Designing a minibinder against THEM4

The target is acyl-coenzyme A thioesterase THEM4 from Percomorphaceae.

Target sequence: MSMGGAIATMIDTVTGTHATFLSGPVMTANLNINYRRPIPLGSTVLLESSLEKKEGRKTFITCRVTSTDGSKLHTETSALFLSITASHLLGG

Starting binder sequence: MKKEEEEEIEIYFKDKGIKLRIMWNKEDKKKFKFYVTVDDEDNFSKIFEILLEALKRLKKKLA

Modelled complex:
């Protein structure tokens, strides 16, 4: 897996996990990642996932990946998640 | 603040060399902080599994 692909997967999973907690089951509709700085192997990074807003079935999340002290910006992300309708889950 | 309102979990996957720490505020769940140590390119493929385990633990704490 490329480093860029691995980072995108990490961000999608982190932001998707956060969105699921906030809004229930969701699917990723859009993930827009701006890569600013490479992440060295062996480093620890901080991913700050923040709810931007919720509009109907849409949950908008931003995510910044930085060094742990916040001094180096590695990526910034805008993510859109769509709530999954559970109307067909009848075994409930 | 006068009280500690932050909670955290820490998961270490020794066979993968990955350490994950998740921090959040009990009263404000609009922001989550994930501290991820990236030790090995081969371990990037396991990040999804690690985050799913973290989600399970987080759901139990927030239930």
């Amino acid at each position: 897996m490329s480093m860029g692909g691995a980072i995108a997967t990490m961000i999608d999973t982190v932001t998707g996990t956060h969105a699921t907690f906030l809004s229930g089951p969701v699917m990723t509709a859009n993930l827009n990642i701006n890569y600013r700085r490479p992440i060295p192997l062996g480093s620890t990074v901080l991913l700050e996932s923040s709810l931007e807003k919720k509009e109907g079935r849409k949950t908008f999340i931003t995510c910044r990946v930085t060094s742990t002290d916040g001094s180096k910006l590695h990526t910034e992300t805008s993510a859109l998640f769509l709530s999954i309708t559970a109307s067909h889950l009848l075994g409930g | 603040m006068k009280k500690e309102e932050e909670e955290e979990i820490e998961i270490y996957f020794k066979d993968k060399g990955i350490k994950l720490r998740i921090m959040w505020n009990k009263e404000d769940k609009k922001k989550f902080k994930f501290y991820v140590t990236v030790d090995d390119e081969d371990n990037f493929s396991k990040i999804f599994e690690i985050l799913l385990e973290a989600l399970k633990r987080l759901k139990k704490k927030l239930a």

All structures and binding outcomes described here are computed predictions, not measurements.

1. The starting binder is the first reference, the design to beat. What happens on changing its aspartate 40 to alanine, isoleucine 47 to tyrosine and leucine 62 to tryptophan? Prediction: Modelled affinity falls, and the substitutions are dropped. Binder Ile47, in helix 2, rests against target Met10, whereas tyrosine finds no stable partner. Positions 40 and 62 keep their contacts, so the loss at Met10 is a plausible cause, though this step does not isolate it.

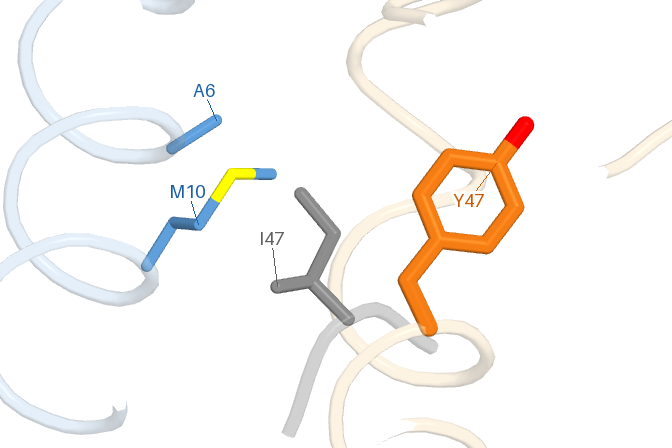
Isoleucine 47 to tyrosine near target Ala6 and Met10, with the old side chain gray, the new one orange and target residues blue. In every panel, a dashed line is a polar contact in that particular model; only those that persist from model to model count as bonds in the text.

2. What does phenylalanine 32 to glutamine do in the binder's strand 3? Prediction: Computed affinity falls sharply. Phenylalanine lies against target His18 and Phe21 while its backbone hydrogen-bonds to target Ser49. With glutamine the binder cannot be placed reliably, which suggests that this site needs a nonpolar side chain.

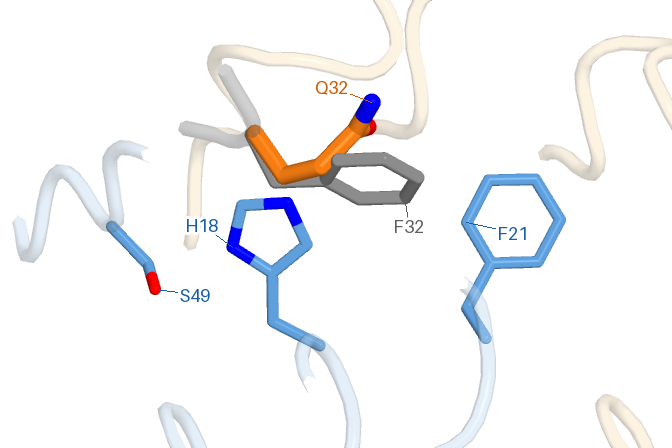
Phenylalanine 32 to glutamine, with target His18, Phe21 and Ser49.

3. How does lysine 30 to leucine fare, in the loop before that strand? Prediction: The substitution is expected to be harmful. Lysine touches target Leu51 and shares a backbone hydrogen bond with it. The leucine variant has no dependable binding position, so its contacts cannot supply a reason.

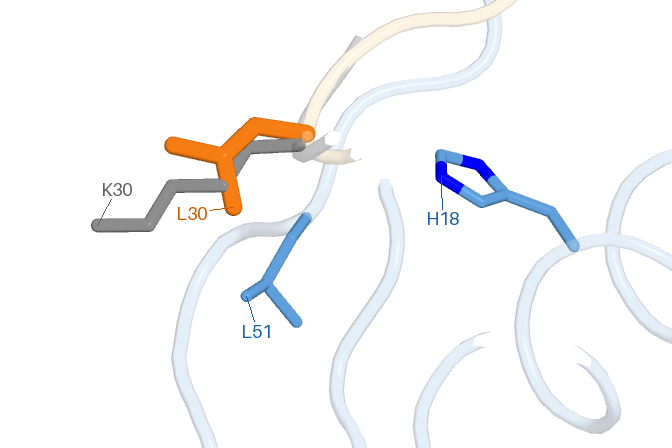
Lysine 30 to leucine beside target His18 and Leu51.

4. Does lysine 59 to valine, in helix 2, make a difference? Prediction: Modelled affinity is about level, and the reference stands. Neither residue holds a lasting contact with the target. A salt bridge appears between binder Lys31 and target Glu48, without evident benefit.

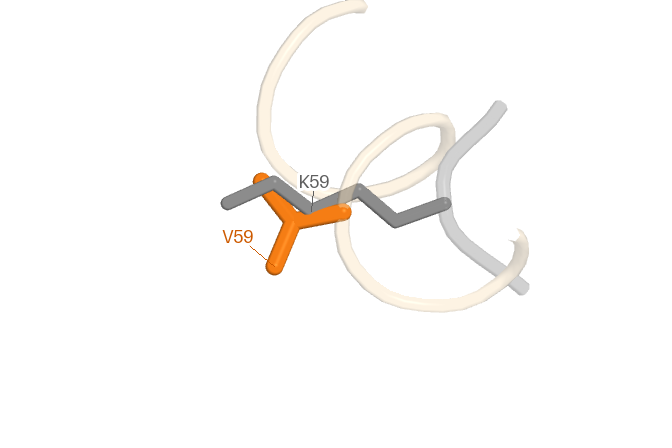
Lysine 59 to valine, with no target residue near enough to draw.

5. What follows from lysine 30 to arginine, aspartate 40 to glutamate and leucine 51 to isoleucine? Prediction: The set is expected to be harmless, but brings no gain and is not kept. Arginine preserves the loop's contacts with target Leu51, and position 40 still only grazes target Leu41. The binder's own residue 51, in helix 2, stays against target Thr13 and trades Val14 for Met10.

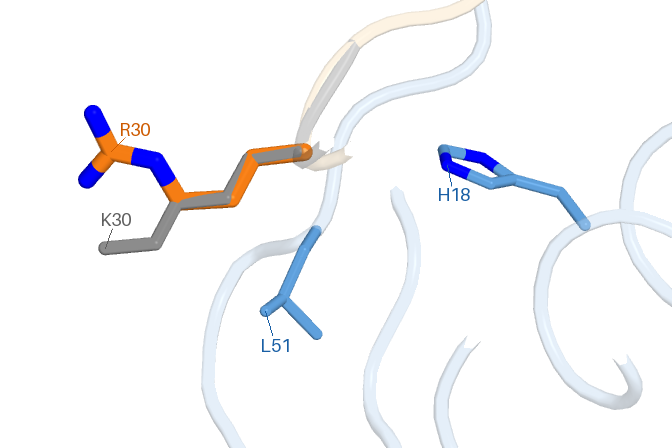
Lysine 30 to arginine near target His18 and Leu51.

6. What about tryptophan 24 to tyrosine, phenylalanine 32 to methionine and phenylalanine 34 to valine? Prediction: Computed affinity rises, and this design becomes the reference. Tyr24, in the binder's strand 2, reaches target Phe21, where tryptophan had no steady contact. Binder Met32 retains target His18 and Phe21, binder Val34 retains target Val14 and Leu47, and both keep their backbone bonds. Smaller nonpolar side chains apparently suffice on strand 3, but no single substitution can take the credit.

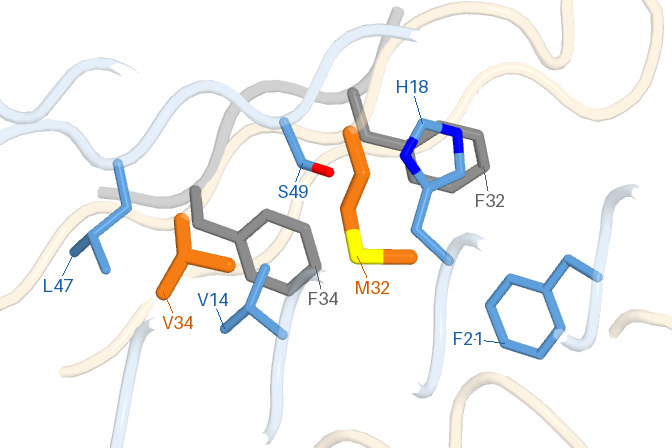
Phenylalanine 32 to methionine and phenylalanine 34 to valine among target Val14, His18, Phe21 and Leu47.

7. What is the effect of lysine 31 to valine in strand 3? Prediction: Modelled affinity hardly moves, so lysine stays. Valine still touches target Glu48 but cannot form lysine's salt bridge, implying that the charge pair contributes little.

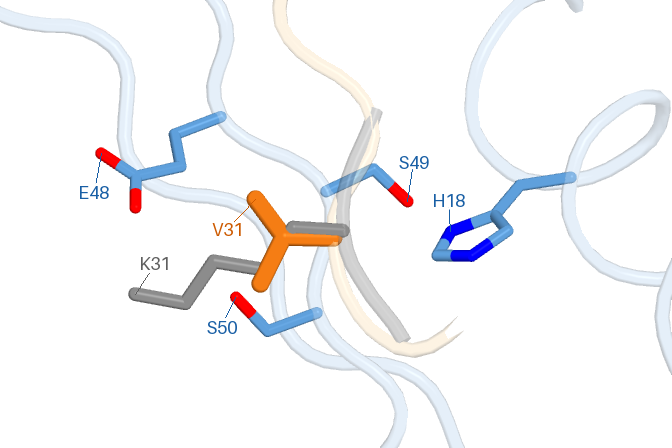
Lysine 31 to valine beside target Glu48, Ser49 and Ser50.

8. How does the binder respond to phenylalanine 44 to leucine in helix 2? Prediction: The change is computed to be neutral and is not adopted. The ring contacts target Met1, Met3, Ala6 and Leu41, while leucine reaches just the methionines. The extra reach seems dispensable.

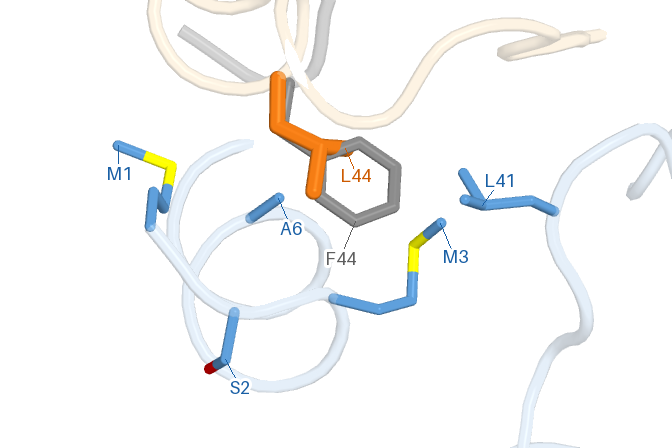
Phenylalanine 44 to leucine among target Met1, Met3, Ala6 and Leu41.

9. What comes of valine 36 to proline, leucine 52 to phenylalanine and leucine 62 to glutamate? Prediction: Expected affinity falls steeply, and no trustworthy complex emerges. Binder Val36 touches target Met10 and pairs its backbone with target Val45. Proline lacks an amide hydrogen and may break this pairing. The other substitutions could also contribute, by adding bulk near target Thr13 and a charge beside target Phe21.

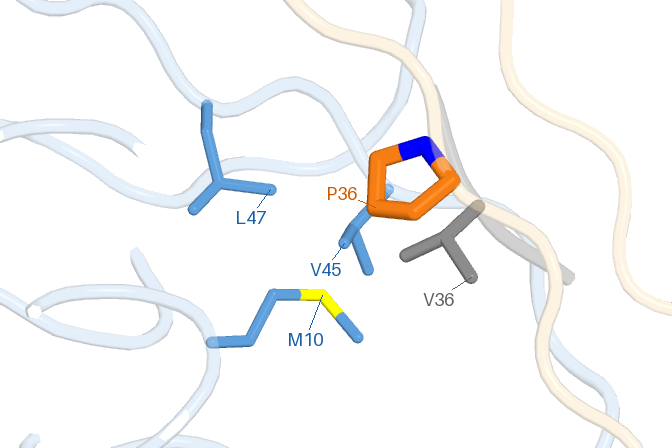
Valine 36 to proline, with target Met10, Val45 and Leu47.

10. How do lysine 29 to glutamate, glutamate 41 to lysine and leucine 62 to tyrosine act together? Prediction: They are modelled as harmful. Binder Glu29 keeps the backbone bond to target His18 and adds contact with Leu22. However, binder Lys41 only brushes target Leu41, where glutamate sat closely, and Tyr62 loses leucine's contact with target Phe21. Either loss might matter.

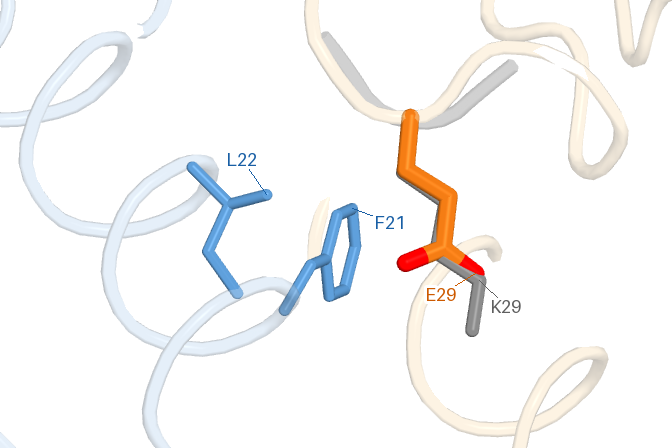
Lysine 29 to glutamate near target Phe21 and Leu22.

11. Does phenylalanine 48 to isoleucine, in helix 2, alter binding? Prediction: The substitution is expected to be helpful and joins the reference. Phenylalanine meets target Thr9 and Thr13, whereas isoleucine meets Thr9 and Met10, and binder Leu52 now settles against Thr13. The smaller, branched side chain may let the two helices fit more snugly.

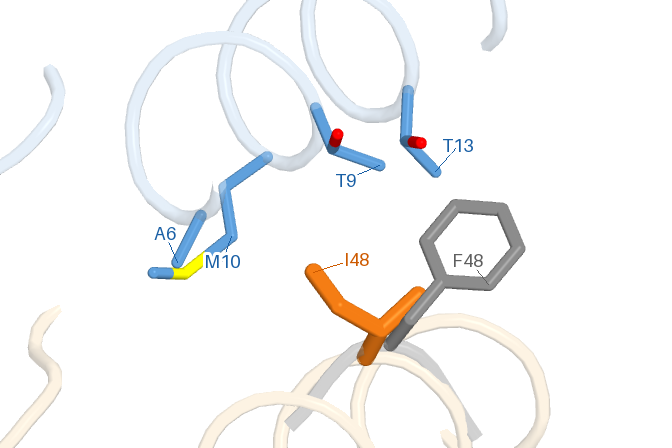
Phenylalanine 48 to isoleucine facing target Thr9, Met10 and Thr13.

12. One helical turn along, what does leucine 51 to phenylalanine do? Prediction: There is a large fall in computed affinity. Leucine nestles among target Met10, Thr13 and Val14. Phenylalanine loses Met10, and binder Leu52 comes away from Thr13, suggesting that the ring is too bulky here.

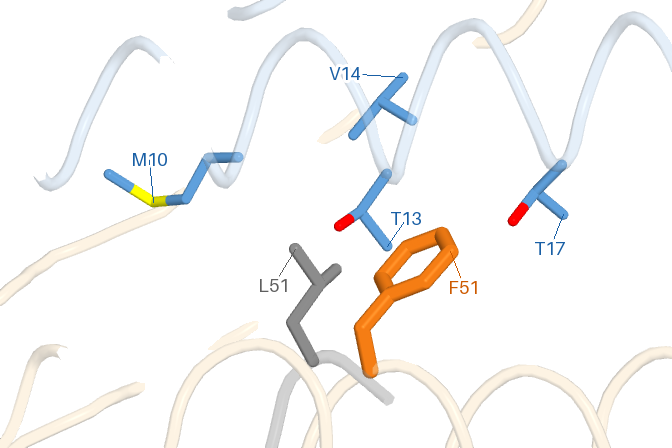
Leucine 51 to phenylalanine, with target Met10, Thr13, Val14 and Thr17.

13. What happens with leucine 51 to arginine? Prediction: It is modelled as very harmful. Arginine forms a salt bridge with target Asp12 and still touches Thr13, but gives up Met10 and Val14. A charge pair apparently cannot replace this nonpolar packing.

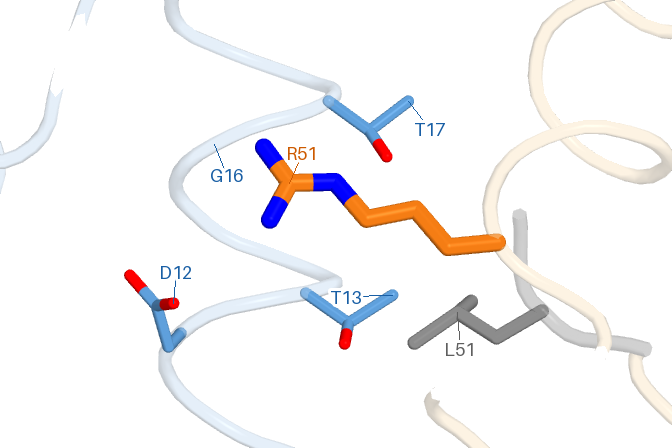
Leucine 51 to arginine near target Asp12 and Thr13, with the old binder laid onto the new pose.

14. How does leucine 52 to arginine fare? Prediction: Computed affinity is essentially unchanged, and leucine remains. Its contact with target Thr13 gives way to glancing contacts with Thr9 and Thr13. This position probably lies at the rim of the interface, where a charge can face water.

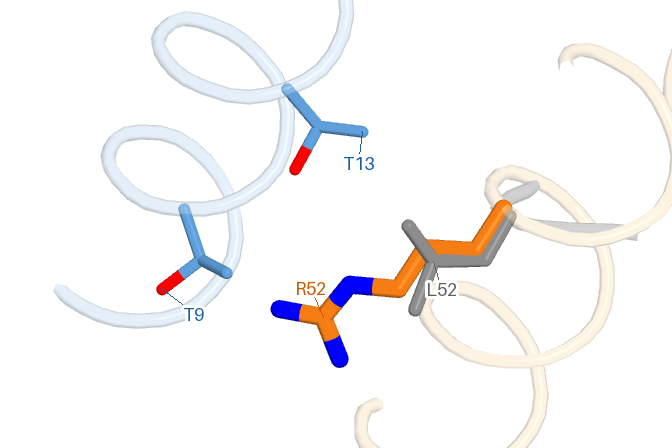
Leucine 52 to arginine beside target Thr9 and Thr13.

15. In the loop, what results from lysine 30 to glycine? Prediction: Modelled affinity rises, and glycine is carried forward. The backbone bond to target Leu51 survives without lysine's packing, and binder Glu41 regains contact with target Leu41. The loop may prefer a backbone shape that is easy for glycine, acceptable for lysine or arginine and awkward for leucine.

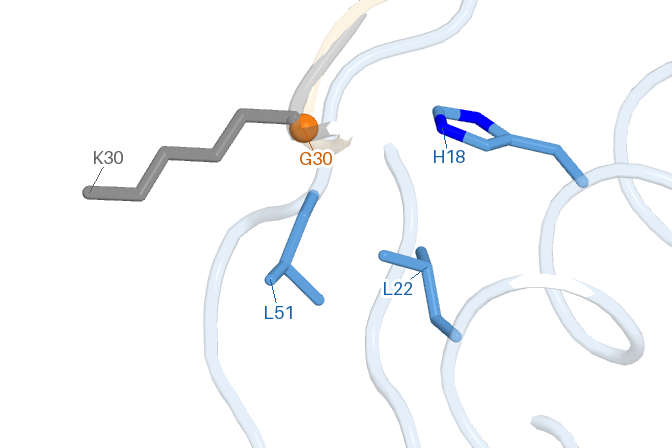
Lysine 30 to glycine, with target His18, Leu22 and Leu51.

16. What is the joint effect of lysine 29 to proline, lysine 33 to arginine and phenylalanine 44 to leucine? Prediction: Expected affinity holds steady, leaving the reference as it is. Binder Pro29 keeps the backbone bond to target His18, and Arg33 lies against target Leu46 and Glu48 as lysine does. Binder Leu44 loses target Leu41 but retains the ring's other partners.

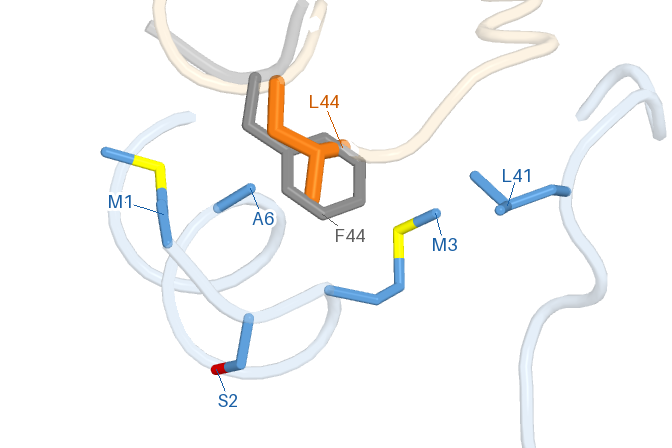
Phenylalanine 44 to leucine near target Met1, Ser2, Met3, Ala6 and Leu41.

17. What does leucine 51 to alanine do to binding? Prediction: Computed affinity falls far below that of the reference. Alanine reaches only target Thr13, losing Met10 and Val14, and binder Ile48 also parts from Met10. A methyl group seems too small to fill the space.

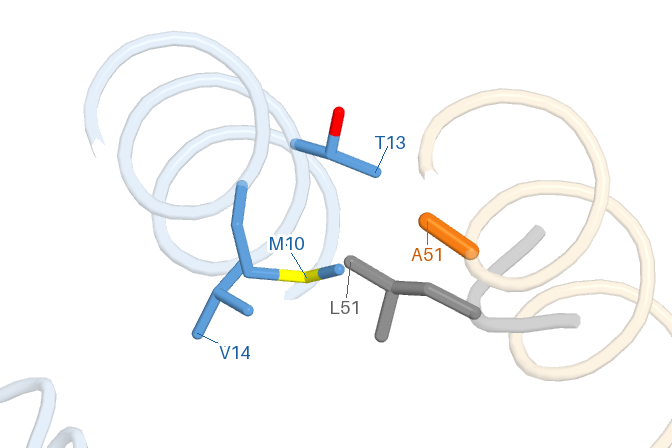
Leucine 51 to alanine facing target Met10, Thr13 and Val14.

18. Does valine 38 to isoleucine matter in strand 3? Prediction: It is expected to be harmless, without improving on valine, which stays. Isoleucine keeps the backbone bond to target Gly42, adds one to Ser43 and touches Met3. Binder Val36 meanwhile loses target Met10, so gains and losses may cancel.

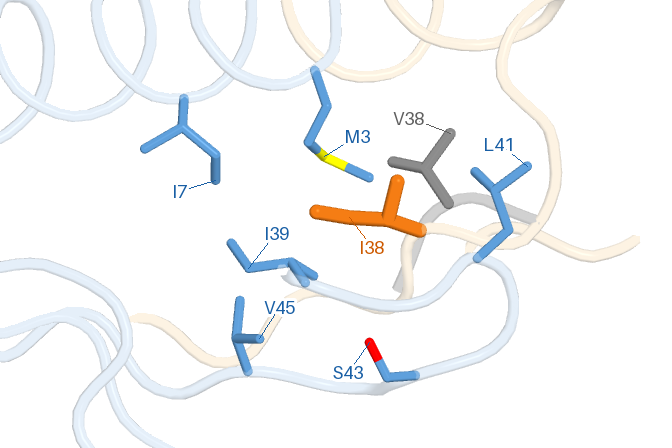
Valine 38 to isoleucine among target Met3, Leu41, Ser43 and Val45.

The best design is the reference from step 15, which is predicted to bind far better than the start, with a confidently modelled interface. It carries tryptophan 24 to tyrosine, lysine 30 to glycine, phenylalanine 32 to methionine, phenylalanine 34 to valine and phenylalanine 48 to isoleucine.

Final binder sequence: MKKEEEEEIEIYFKDKGIKLRIMYNKEDKGKMKVYVTVDDEDNFSKIIEILLEALKRLKKKLA

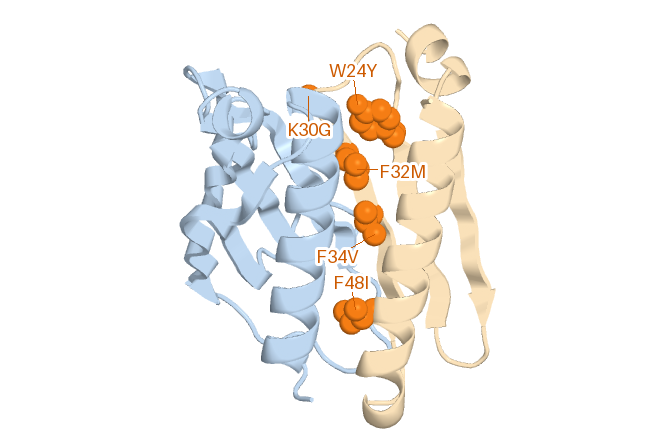
The final complex, with the target pale blue, the binder pale orange and side chains that differ from the start as orange spheres.

The predictions favor a binder that pairs a strand with the target's strand and lays a helix against its helix. Binder residues 30, 32, 34, 36 and 38 make backbone bonds to target Leu51, Ser49, Leu47, Val45 and Gly42, respectively. Glycine is preferred at 30, and nonpolar side chains suit 32, 34 and 36. Binder Tyr24, Met32 and Leu62 help to surround target Phe21.

On the binder's helix, the predictions favor medium-sized aliphatic side chains at 47, 48 and 51, gathered around target Met10. Position 51 is especially demanding: leucine fits and isoleucine is tolerated within a combined change, while aromatic, charged and tiny replacements each lose Met10 and much predicted affinity. Binder positions 31, 44, 52 and 59 appear more forgiving. Glutamine at 32 and leucine at 30 are best avoided, as probably are proline at 36 and tyrosine at 47, though those two appear only alongside other substitutions.